Q: The target is a putative gamma-glutamylcyclotransferase from Flavobacteriaceae.

Target sequence: MYIYNVTSNIEDRAHDTWLHWMKTVHIPEVLATGKFLGAKMTKVLAEEGTGHTYSVQYTVASKEILDSYYLEDAPKLRLEGQKLFADQLISFRTELEVVDEFFVHRNTATHHLFTYGTLQEKEVQLGVFSRVLGGYDDTLHGHRISDIKVAGLYPTLEPTQNPKDKIHGKVYVLTDDELKKADFYEGDAYERIEVGLRSGKKAWVYLAR

Starting minibinder: MIKKIKKKFKRKDFASLFALGEAMNEFIDEVLRKYGDRVKTPIDPDFILDFFEGARKGEATIEIEVEEDE

Predicted complex (target, then binder):
């Protein structure tokens, strides 16, 4: 799991226009490449210096995907910012590797997660949970994989009214902390709901918002 | 042995502030790629502030210390 971090300093006079453009145009266009799992935009809280400083952290599954972004997409996307804010904007870029994540536990609980996408991959599990998960096969009835993709690449599911429609997947048993790590991995593009499986178990499943 | 790798950037040599910043990023990236763990200058908040301040002044010197083998 990697983070592509872009720290930008924007001039006071361009701030409101740039911030609106970032939120409604640029960040959505970066995500529309399908190479990132999500983005978080933060303001650097500082009273010193000129202008306003923001950080946008894009989450990406691998360095290889990030390198493909630099080659295939970044020149075009950076040019758009240059056209609009050439003398008002300067950015600094860093690459970060997620070494680990820590969450506050309130209670120890066991959660079942039904998966139909990348969370089944051992490399993803190691990046997200720091372990390979033991799982078992199960089936979600009355649902199908949607023809519509999240960010043009990632699957989602949709309910149907036909109990013969089904999705084969894997169920993993997670702690509270691991469920929070899964939420972070799926990002703001996905939400989770509780469903009943063919086995009779209740489980979480991620779907597009 | 510690070696200092540095490059001076002048705003007048670039079409825009943005283009100046891109060139400064490219220089830093090249040094980081070549030296890896042997880079001794921390890329910390002060480094980033100097980066922004130098670019806006129109004259910046980026200096990165690296460890060379004998």
């Amino acid at each position: 799991m990697y983070i592509y971090n872009v720290t930008s300093n924007i001039e006071d006079r361009a701030h409101d226009t740039w911030l609106h453009w970032m939120k409604t145009v640029h960040i959505p266009e970066v995500l529309a490449t399908g190479k990132f799992l999500g983005a978080k935009m933060t303001k650097v809280l500082a009273e010193e210096g000129t202008g306003h400083t923001y950080s946008v952290q894009y989450t990406v599954a691998s360095k290889e995907i990030l390198d493909s972004y630099y080659l295939e997409d970044a020149p075009k996307l950076r040019l758009e910012g240059q056209k609009l804010f050439a003398d008002q904007l300067i950015s600094f870029r860093t690459e970060l590797e997620v070494v680990d994540e820590f969450f506050v536990h309130r209670n120890t609980a066991t959660h079942h997660l039904f998966t139909y996408g990348t969370l089944q991959e051992k490399e993803v599990q190691l990046g997200v949970f720091s372990r390979v998960l033991g799982g078992y096969d199960d089936t979600l009835h009355g649902h199908r994989i949607s023809d519509i993709k999240v960010a043009g690449l990632y699957p989602t599911l949709e309910p149907t009214q036909n109990p013969k429609d089904k999705i084969h997947g894997k169920v993993y048993v997670l702690t509270d902390d691991e469920l929070k790590k899964a939420d972070f991995y799926e990002g703001d593009a996905y939400e989770r709901i509780e469903v009943g499986l063919r086995s009779g178990k209740k489980a979480w499943v991620y779907l597009a918002r | 042995m510690i070696k200092k790798i540095k490059k001076k950037f002048k705003r007048k040599d670039f079409a825009s502030l943005f283009a100046l910043g891109e060139a400064m990023n490219e220089f830093i990236d090249e040094v980081l790629r070549k030296y890896g763990d042997r880079v001794k200058t921390p890329i910390d908040p002060d480094f980033i502030l100097d980066f922004f301040e130098g670019a806006r002044k129109g004259e910046a010197t980026i200096e990165i210390e690296v460890e060379e083998d004998e």

A: All structures here, and all verdicts on whether binding rises, falls or holds, are computed rather than measured.

Q: Is the F18S and P45L variant predicted to bind the target more strongly?

A: Yes, it appears to bind more strongly, and it becomes the current lead. Binder Phe18 lies against target Arg78, Gln82, Ala86 and Leu89; serine gives up most of that packing but hydrogen-bonds to the backbone of Ala86 and Leu89. In the binder's second helix, Leu45 reaches target Val44, where proline has no steady contact. Either edit could account for the gain.

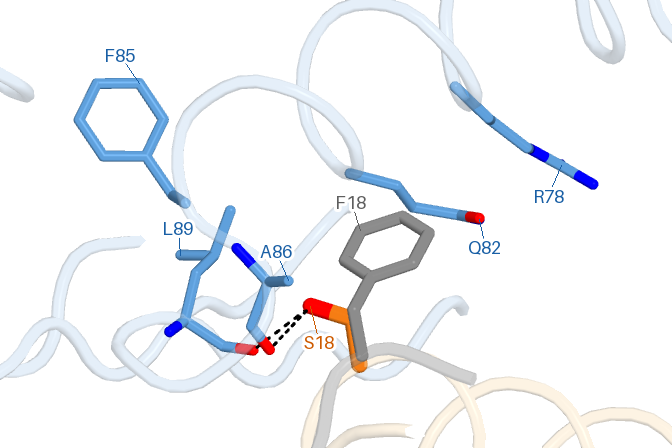
F18S beside target Arg78, Gln82, Ala86 and Leu89, with the old side chain gray, the new one orange and target residues blue. The close-ups each come from a single predicted structure, whose polar contacts are dashed; only those that persist from model to model count as bonds in the text.

Q: Would you keep the L45F and L49S variant or drop it?

A: Drop it; predicted binding suffers. Binder Phe45 only grazes target Val44 and Ala46, and Ser49 loses leucine's contact with target Thr53. Both edits may loosen the second helix's nonpolar fit.

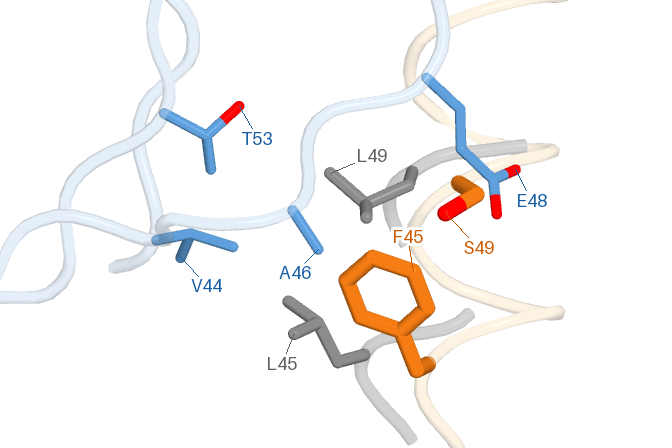
L45F and L49S with target Val44, Ala46 and Thr53.

Q: How does F52V affect how well the binder recognises the target?

A: Recognition is predicted to suffer. Binder Phe52, in the second helix, spans target strand residues Thr7 to Asn9 and Ile90 to Phe92. Valine reaches only Asn9 and Phe92, and binder Ile28 and Ile43 also lose touch with target Phe92. A small branched side chain seems unable to cover this broad surface.

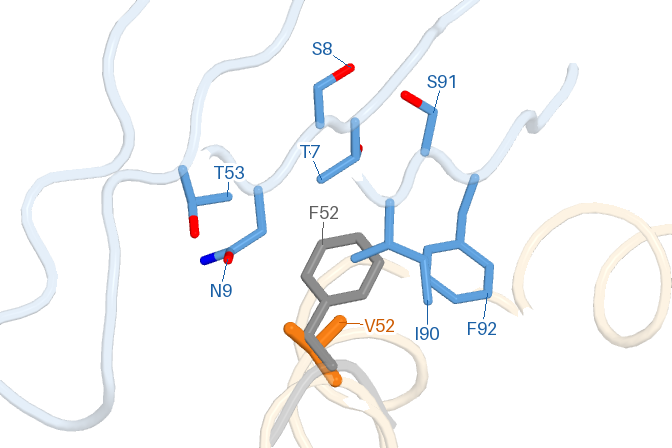
F52V with target Thr7, Ser8, Asn9, Ile90, Ser91 and Phe92.

Q: Explain what I43D and F51M do to binding.

A: They severely impair predicted binding. In a binder loop, Ile43 rests against target Phe92, whereas aspartate makes no lasting contact. Binder position 51 trades target Ile90 for Phe92. Placing a charge beside a hydrophobic patch is a plausible cost, though methionine may contribute.

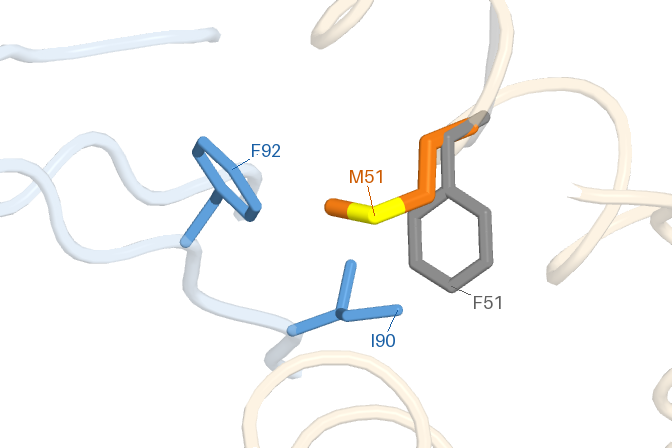
F51M with target Ile90 and Phe92.

Q: Judge the E22D and E53S variant: does binding drop?

A: No, it holds steady in the prediction, and the current lead stays. In the binder's first helix, Asp22 retains glutamate's salt bridge to target Arg93 and adds a hydrogen bond to target Gln82. Binder Glu53 only brushes target Thr50, so serine probably has little to lose.

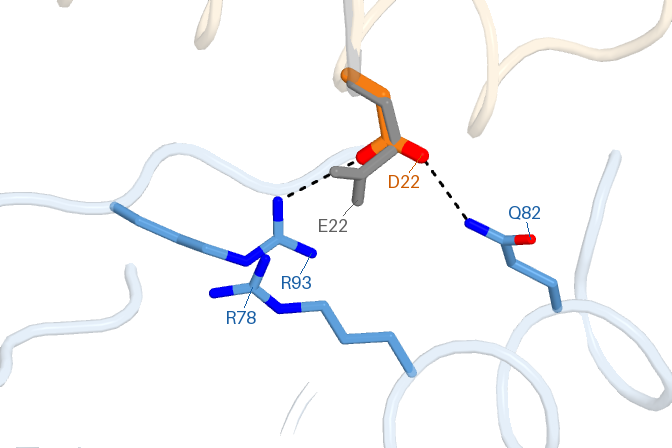
E22D with target Arg78, Gln82 and Arg93.

Q: Is binding lower or higher after E22D with A55M?

A: Neither; it is predicted to be essentially the same, so neither edit is kept. Binder Asp22 again engages target Arg93 and Gln82. Binder Met55, like alanine, only skims target Ile90, suggesting that its extra length adds little useful packing.

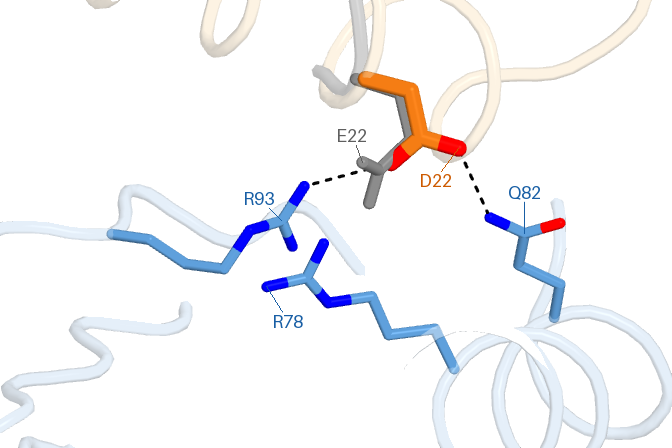
E22D near target Arg78, Gln82 and Arg93.

Q: Is the G21Y and N25W variant predicted to bind more strongly?

A: No, it appears to bind far more weakly. In the current lead's first helix, Gly21 sits just within reach of target Ile90 and Ser91, and Asn25 hydrogen-bonds to the target backbone at Ser91 and Arg93. The variant cannot be placed reliably on the target, so its contacts are unknown. The large rings may keep the helix from settling against this strand.

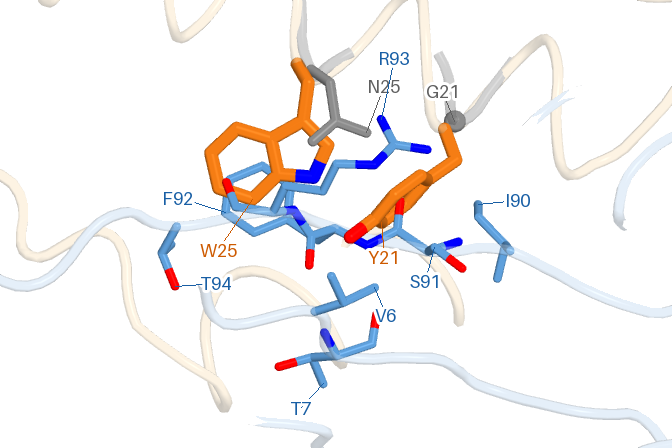
G21Y and N25W laid onto the earlier design's pose, with target Ile90, Ser91, Phe92 and Arg93.

Q: Would you keep or drop the F52L and R56K variant?

A: Drop it; modelled binding weakens. Binder Leu52 retains only target Ile90 and Ser91 from phenylalanine's wide footprint. Binder Lys56 hydrogen-bonds to target Asn9 and Thr50 but lacks arginine's bonds to the backbone of target Asn9 and Gln88. Preserving hydrophobicity and charge is apparently not enough when the shapes change.

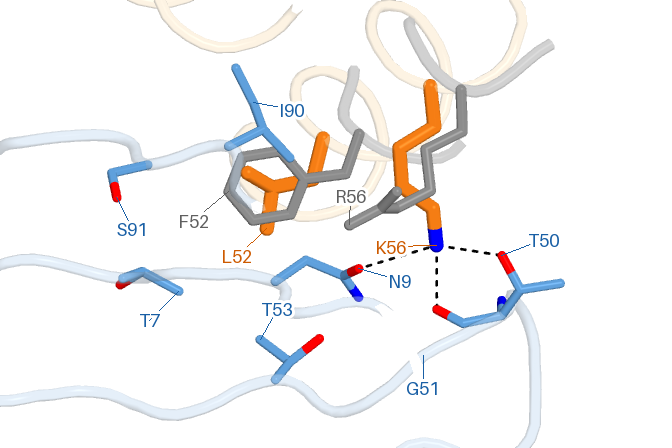
F52L and R56K with target Thr7, Asn9, Thr50, Ile90 and Ser91.

Q: Help me understand the effect of S16I and M24Y on recognition.

A: Predicted recognition suffers. Binder Ile16, in a loop, adds target Asp87 to serine's contact with Ala86, while binder Tyr24 touches target Phe92 as methionine does. However, binder Ser18 loses its side-chain hydrogen bonds to the target backbone. Added bulk at either site may unsettle the start of the first helix.

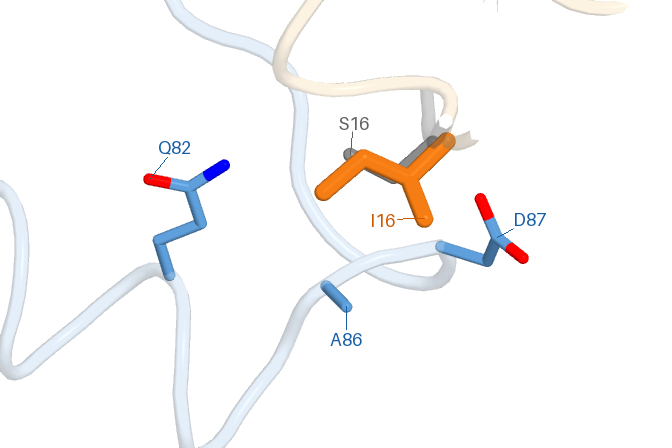
S16I with target Gln82, Ala86 and Asp87.

Q: What do G21W and I28W do to binding?

A: They are predicted to impair it greatly. Binder Trp21 meets target Leu89, Ile90 and Ser91, where glycine makes little contact, and binder Trp28 keeps isoleucine's contact with target Phe92. Meanwhile, binder Ser16, Ser18 and Asn25 lose interactions. The rings may gain their contacts by pushing the helix out of position.

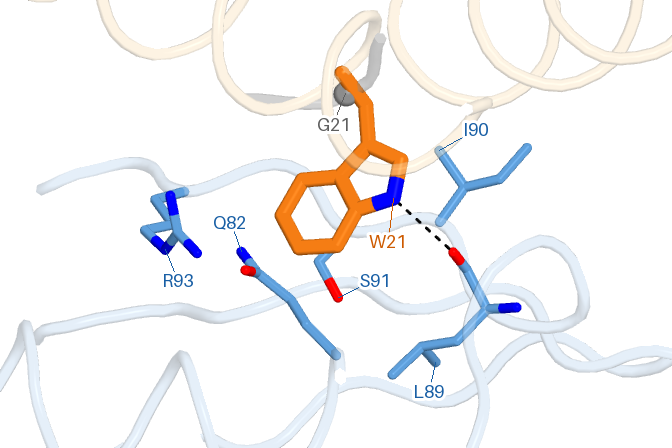
G21W with target Leu89, Ile90 and Ser91.

Q: Judge the M1K and T41V variant: does binding drop?

A: No, computed binding holds steady, and the current lead is unchanged. Binder position 1 lies in a strand and position 41 in a loop. Neither has a stable target contact before or after, which probably explains the tolerance.

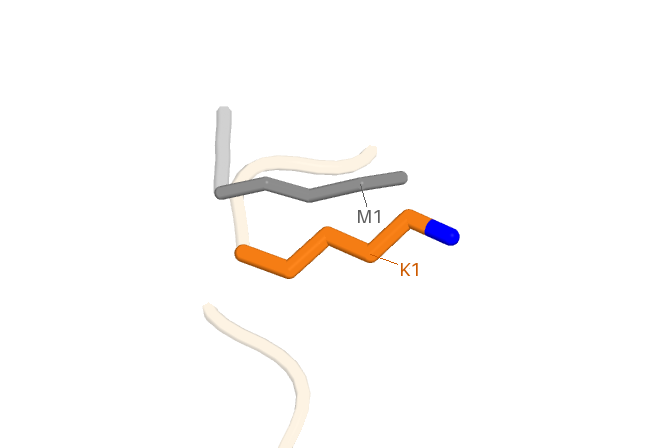
M1K, with no target residue close enough to be drawn.

Q: Is binding lower or higher after S18M and I28V?

A: Higher, by prediction, and this variant becomes the current lead. Binder Met18 keeps the backbone-to-backbone hydrogen bond with target Ala86 and exchanges serine's side-chain bonds for packing among target Gly81, Gln82, Ala86 and Leu89. Binder Val28 still meets target Phe92, and binder Leu17 gains target Gln88 and Leu89. Flexible, nonpolar methionine may suit this junction of helix and strand, but its effect cannot be separated from valine's.

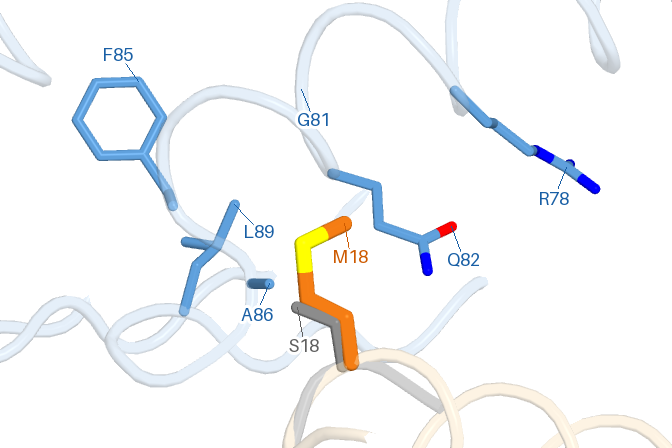
S18M with target Gly81, Gln82, Ala86 and Leu89.

Q: Is the M24G variant predicted to bind more strongly?

A: Yes, it appears to, and it takes over as the current lead. Binder Met24 has no consistent target contact just before this edit, and glycine only grazes target Phe92. Elsewhere, salt bridges form from binder Glu22 to target Arg78 and from binder Asp29 to target Arg93, although some contacts vanish, including binder Asn25's bond to target Ser91. The benefit seems indirect: removing the side chain may let the first helix settle differently.

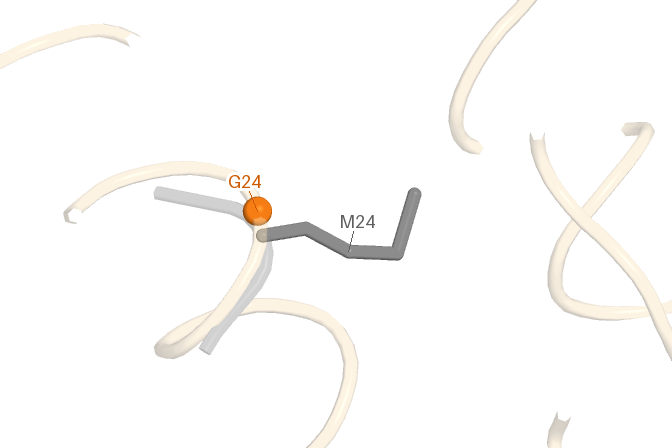
M24G, with no target residue near enough to be drawn.

Q: Would you keep the L17V variant or drop it?

A: Either way; predicted binding doesn't shift, so the current lead retains Leu17. Valine still lies against target Asp87 and Ile90, but lacks leucine's contact with target Leu89 and its backbone hydrogen bonds. The contacts do not explain why those losses cost so little.

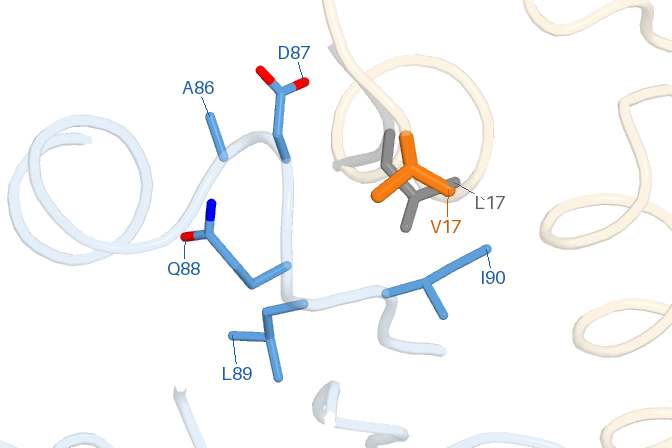
L17V with target Ala86, Asp87, Leu89 and Ile90.

Q: What effect does N25Q have on recognition of the target?

A: Recognition looks essentially the same in the model, and binder Asn25 stays. Both amides sit against target Phe92 and Arg93 and hydrogen-bond to the latter's backbone, which may explain the tolerance. Binder Asp29 loses its salt bridge without evident cost.

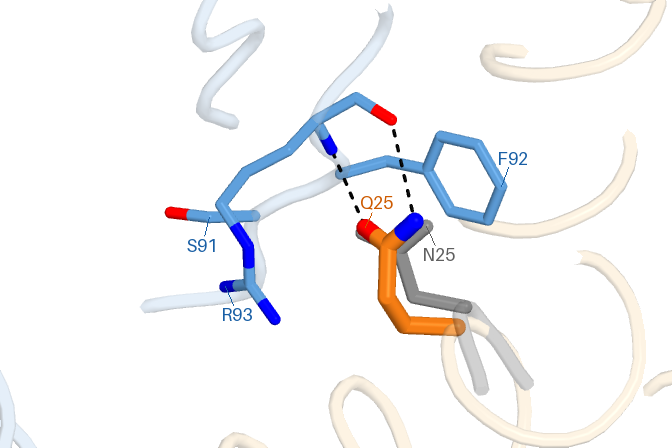
N25Q with target Ser91, Phe92 and Arg93.

Q: Explain what N25Y and R56E do to binding.

A: They impair predicted binding. Binder Tyr25 preserves the packing but loses the hydrogen bond to target Arg93's backbone. Binder Glu56 keeps only target Thr50, forfeiting arginine's bonds to target Asn9 and Gln88. Glutamate cannot donate hydrogen bonds as arginine does, and nearby target Glu11 may repel it.

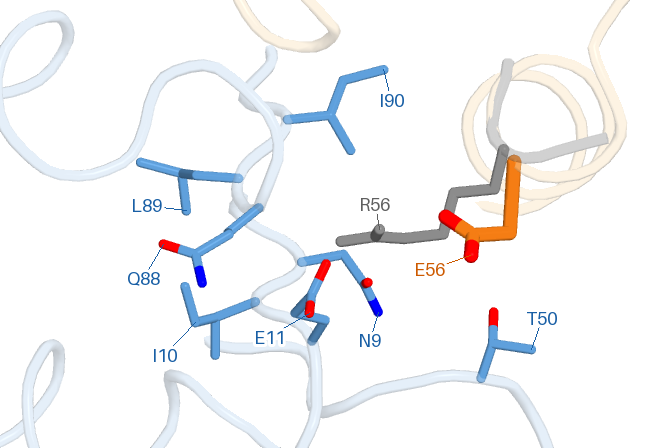
R56E with target Asn9, Glu11, Thr50 and Gln88.

Q: Judge the I43Q variant: does binding drop?

A: Yes, it is predicted to drop sharply. Binder Ile43 rests on target Phe92, while the glutamine variant has no dependable bound arrangement to inspect. Together with the earlier variant containing I43D, this suggests that the loop needs a hydrophobic side chain here, whether for the interface or for the binder's own fold.

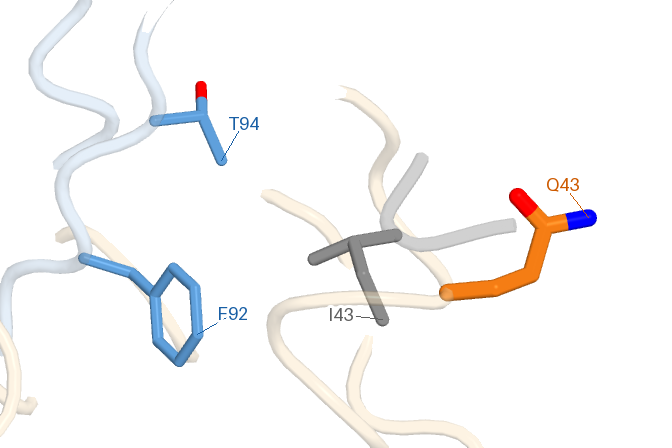
I43Q laid onto the earlier design's pose, with target Phe92 and Thr94.

Q: Is binding lower or higher after G21N and N25E?

A: Much lower, according to the prediction. Binder Asn21 adds a hydrogen bond to target Ser91's backbone, and binder Glu25 adds a salt bridge to target Arg93 while keeping asparagine's contacts. Yet binder Ser16 and Leu17 lose their hold on target Ala86. As with the other replacements of binder Gly21, crowding may outweigh any new interactions.

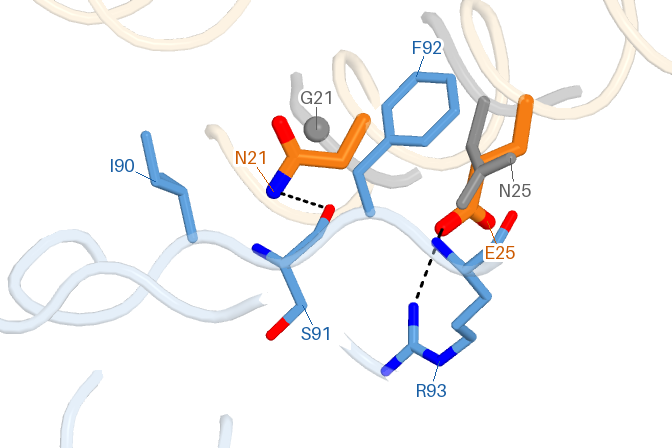
G21N and N25E with target Ile90, Ser91, Phe92 and Arg93.

Q: Which design comes out best overall?

A: The one carrying F18M, M24G, I28V and P45L relative to the start. It is predicted to bind far better than the starting design, and its interface is modelled with confidence.

Final sequence: MIKKIKKKFKRKDFASLMALGEAGNEFVDEVLRKYGDRVKTPIDLDFILDFFEGARKGEATIEIEVEEDE

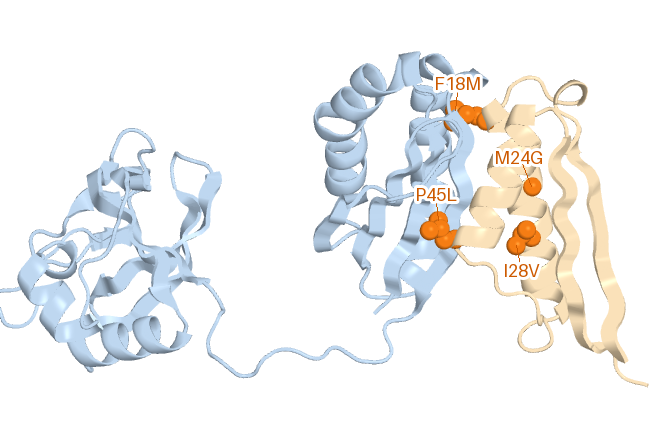
The whole final complex, with the target pale blue, the binder pale orange and side chains that differ from the start as orange spheres.

Q: What does this target want from a binder?

A: The predictions favor hydrophobic cover over the target's strands, especially around Ile90 and Phe92. The clearest cases are a broad aromatic ring at binder position 52 and a nonpolar side chain such as isoleucine at 43. Binder Val28, Ile48 and Phe51 complete that patch, while Leu45 and Leu49 extend it to target Val44 and Thr53. Near target Ala86 and Leu89, the best design uses binder Met18, with leucine or valine acceptable at 17.

Around this patch, the predictions favor side chains that donate hydrogen bonds to the target's backbone: arginine at binder position 56 and an amide at 25. Binder Arg11, Glu22 and Asp29 pair with target Asp87, Arg78 and Arg93 respectively, although the last bridge appears dispensable.

They also favor little bulk along the binder's first helix. Glycine outperforms methionine at 24, and every variant replacing Gly21 fares far worse, though each carries another edit too. The things to avoid are crowding that helix, putting a polar residue at binder position 43, shrinking binder Phe52, and adding contacts that displace existing backbone hydrogen bonds.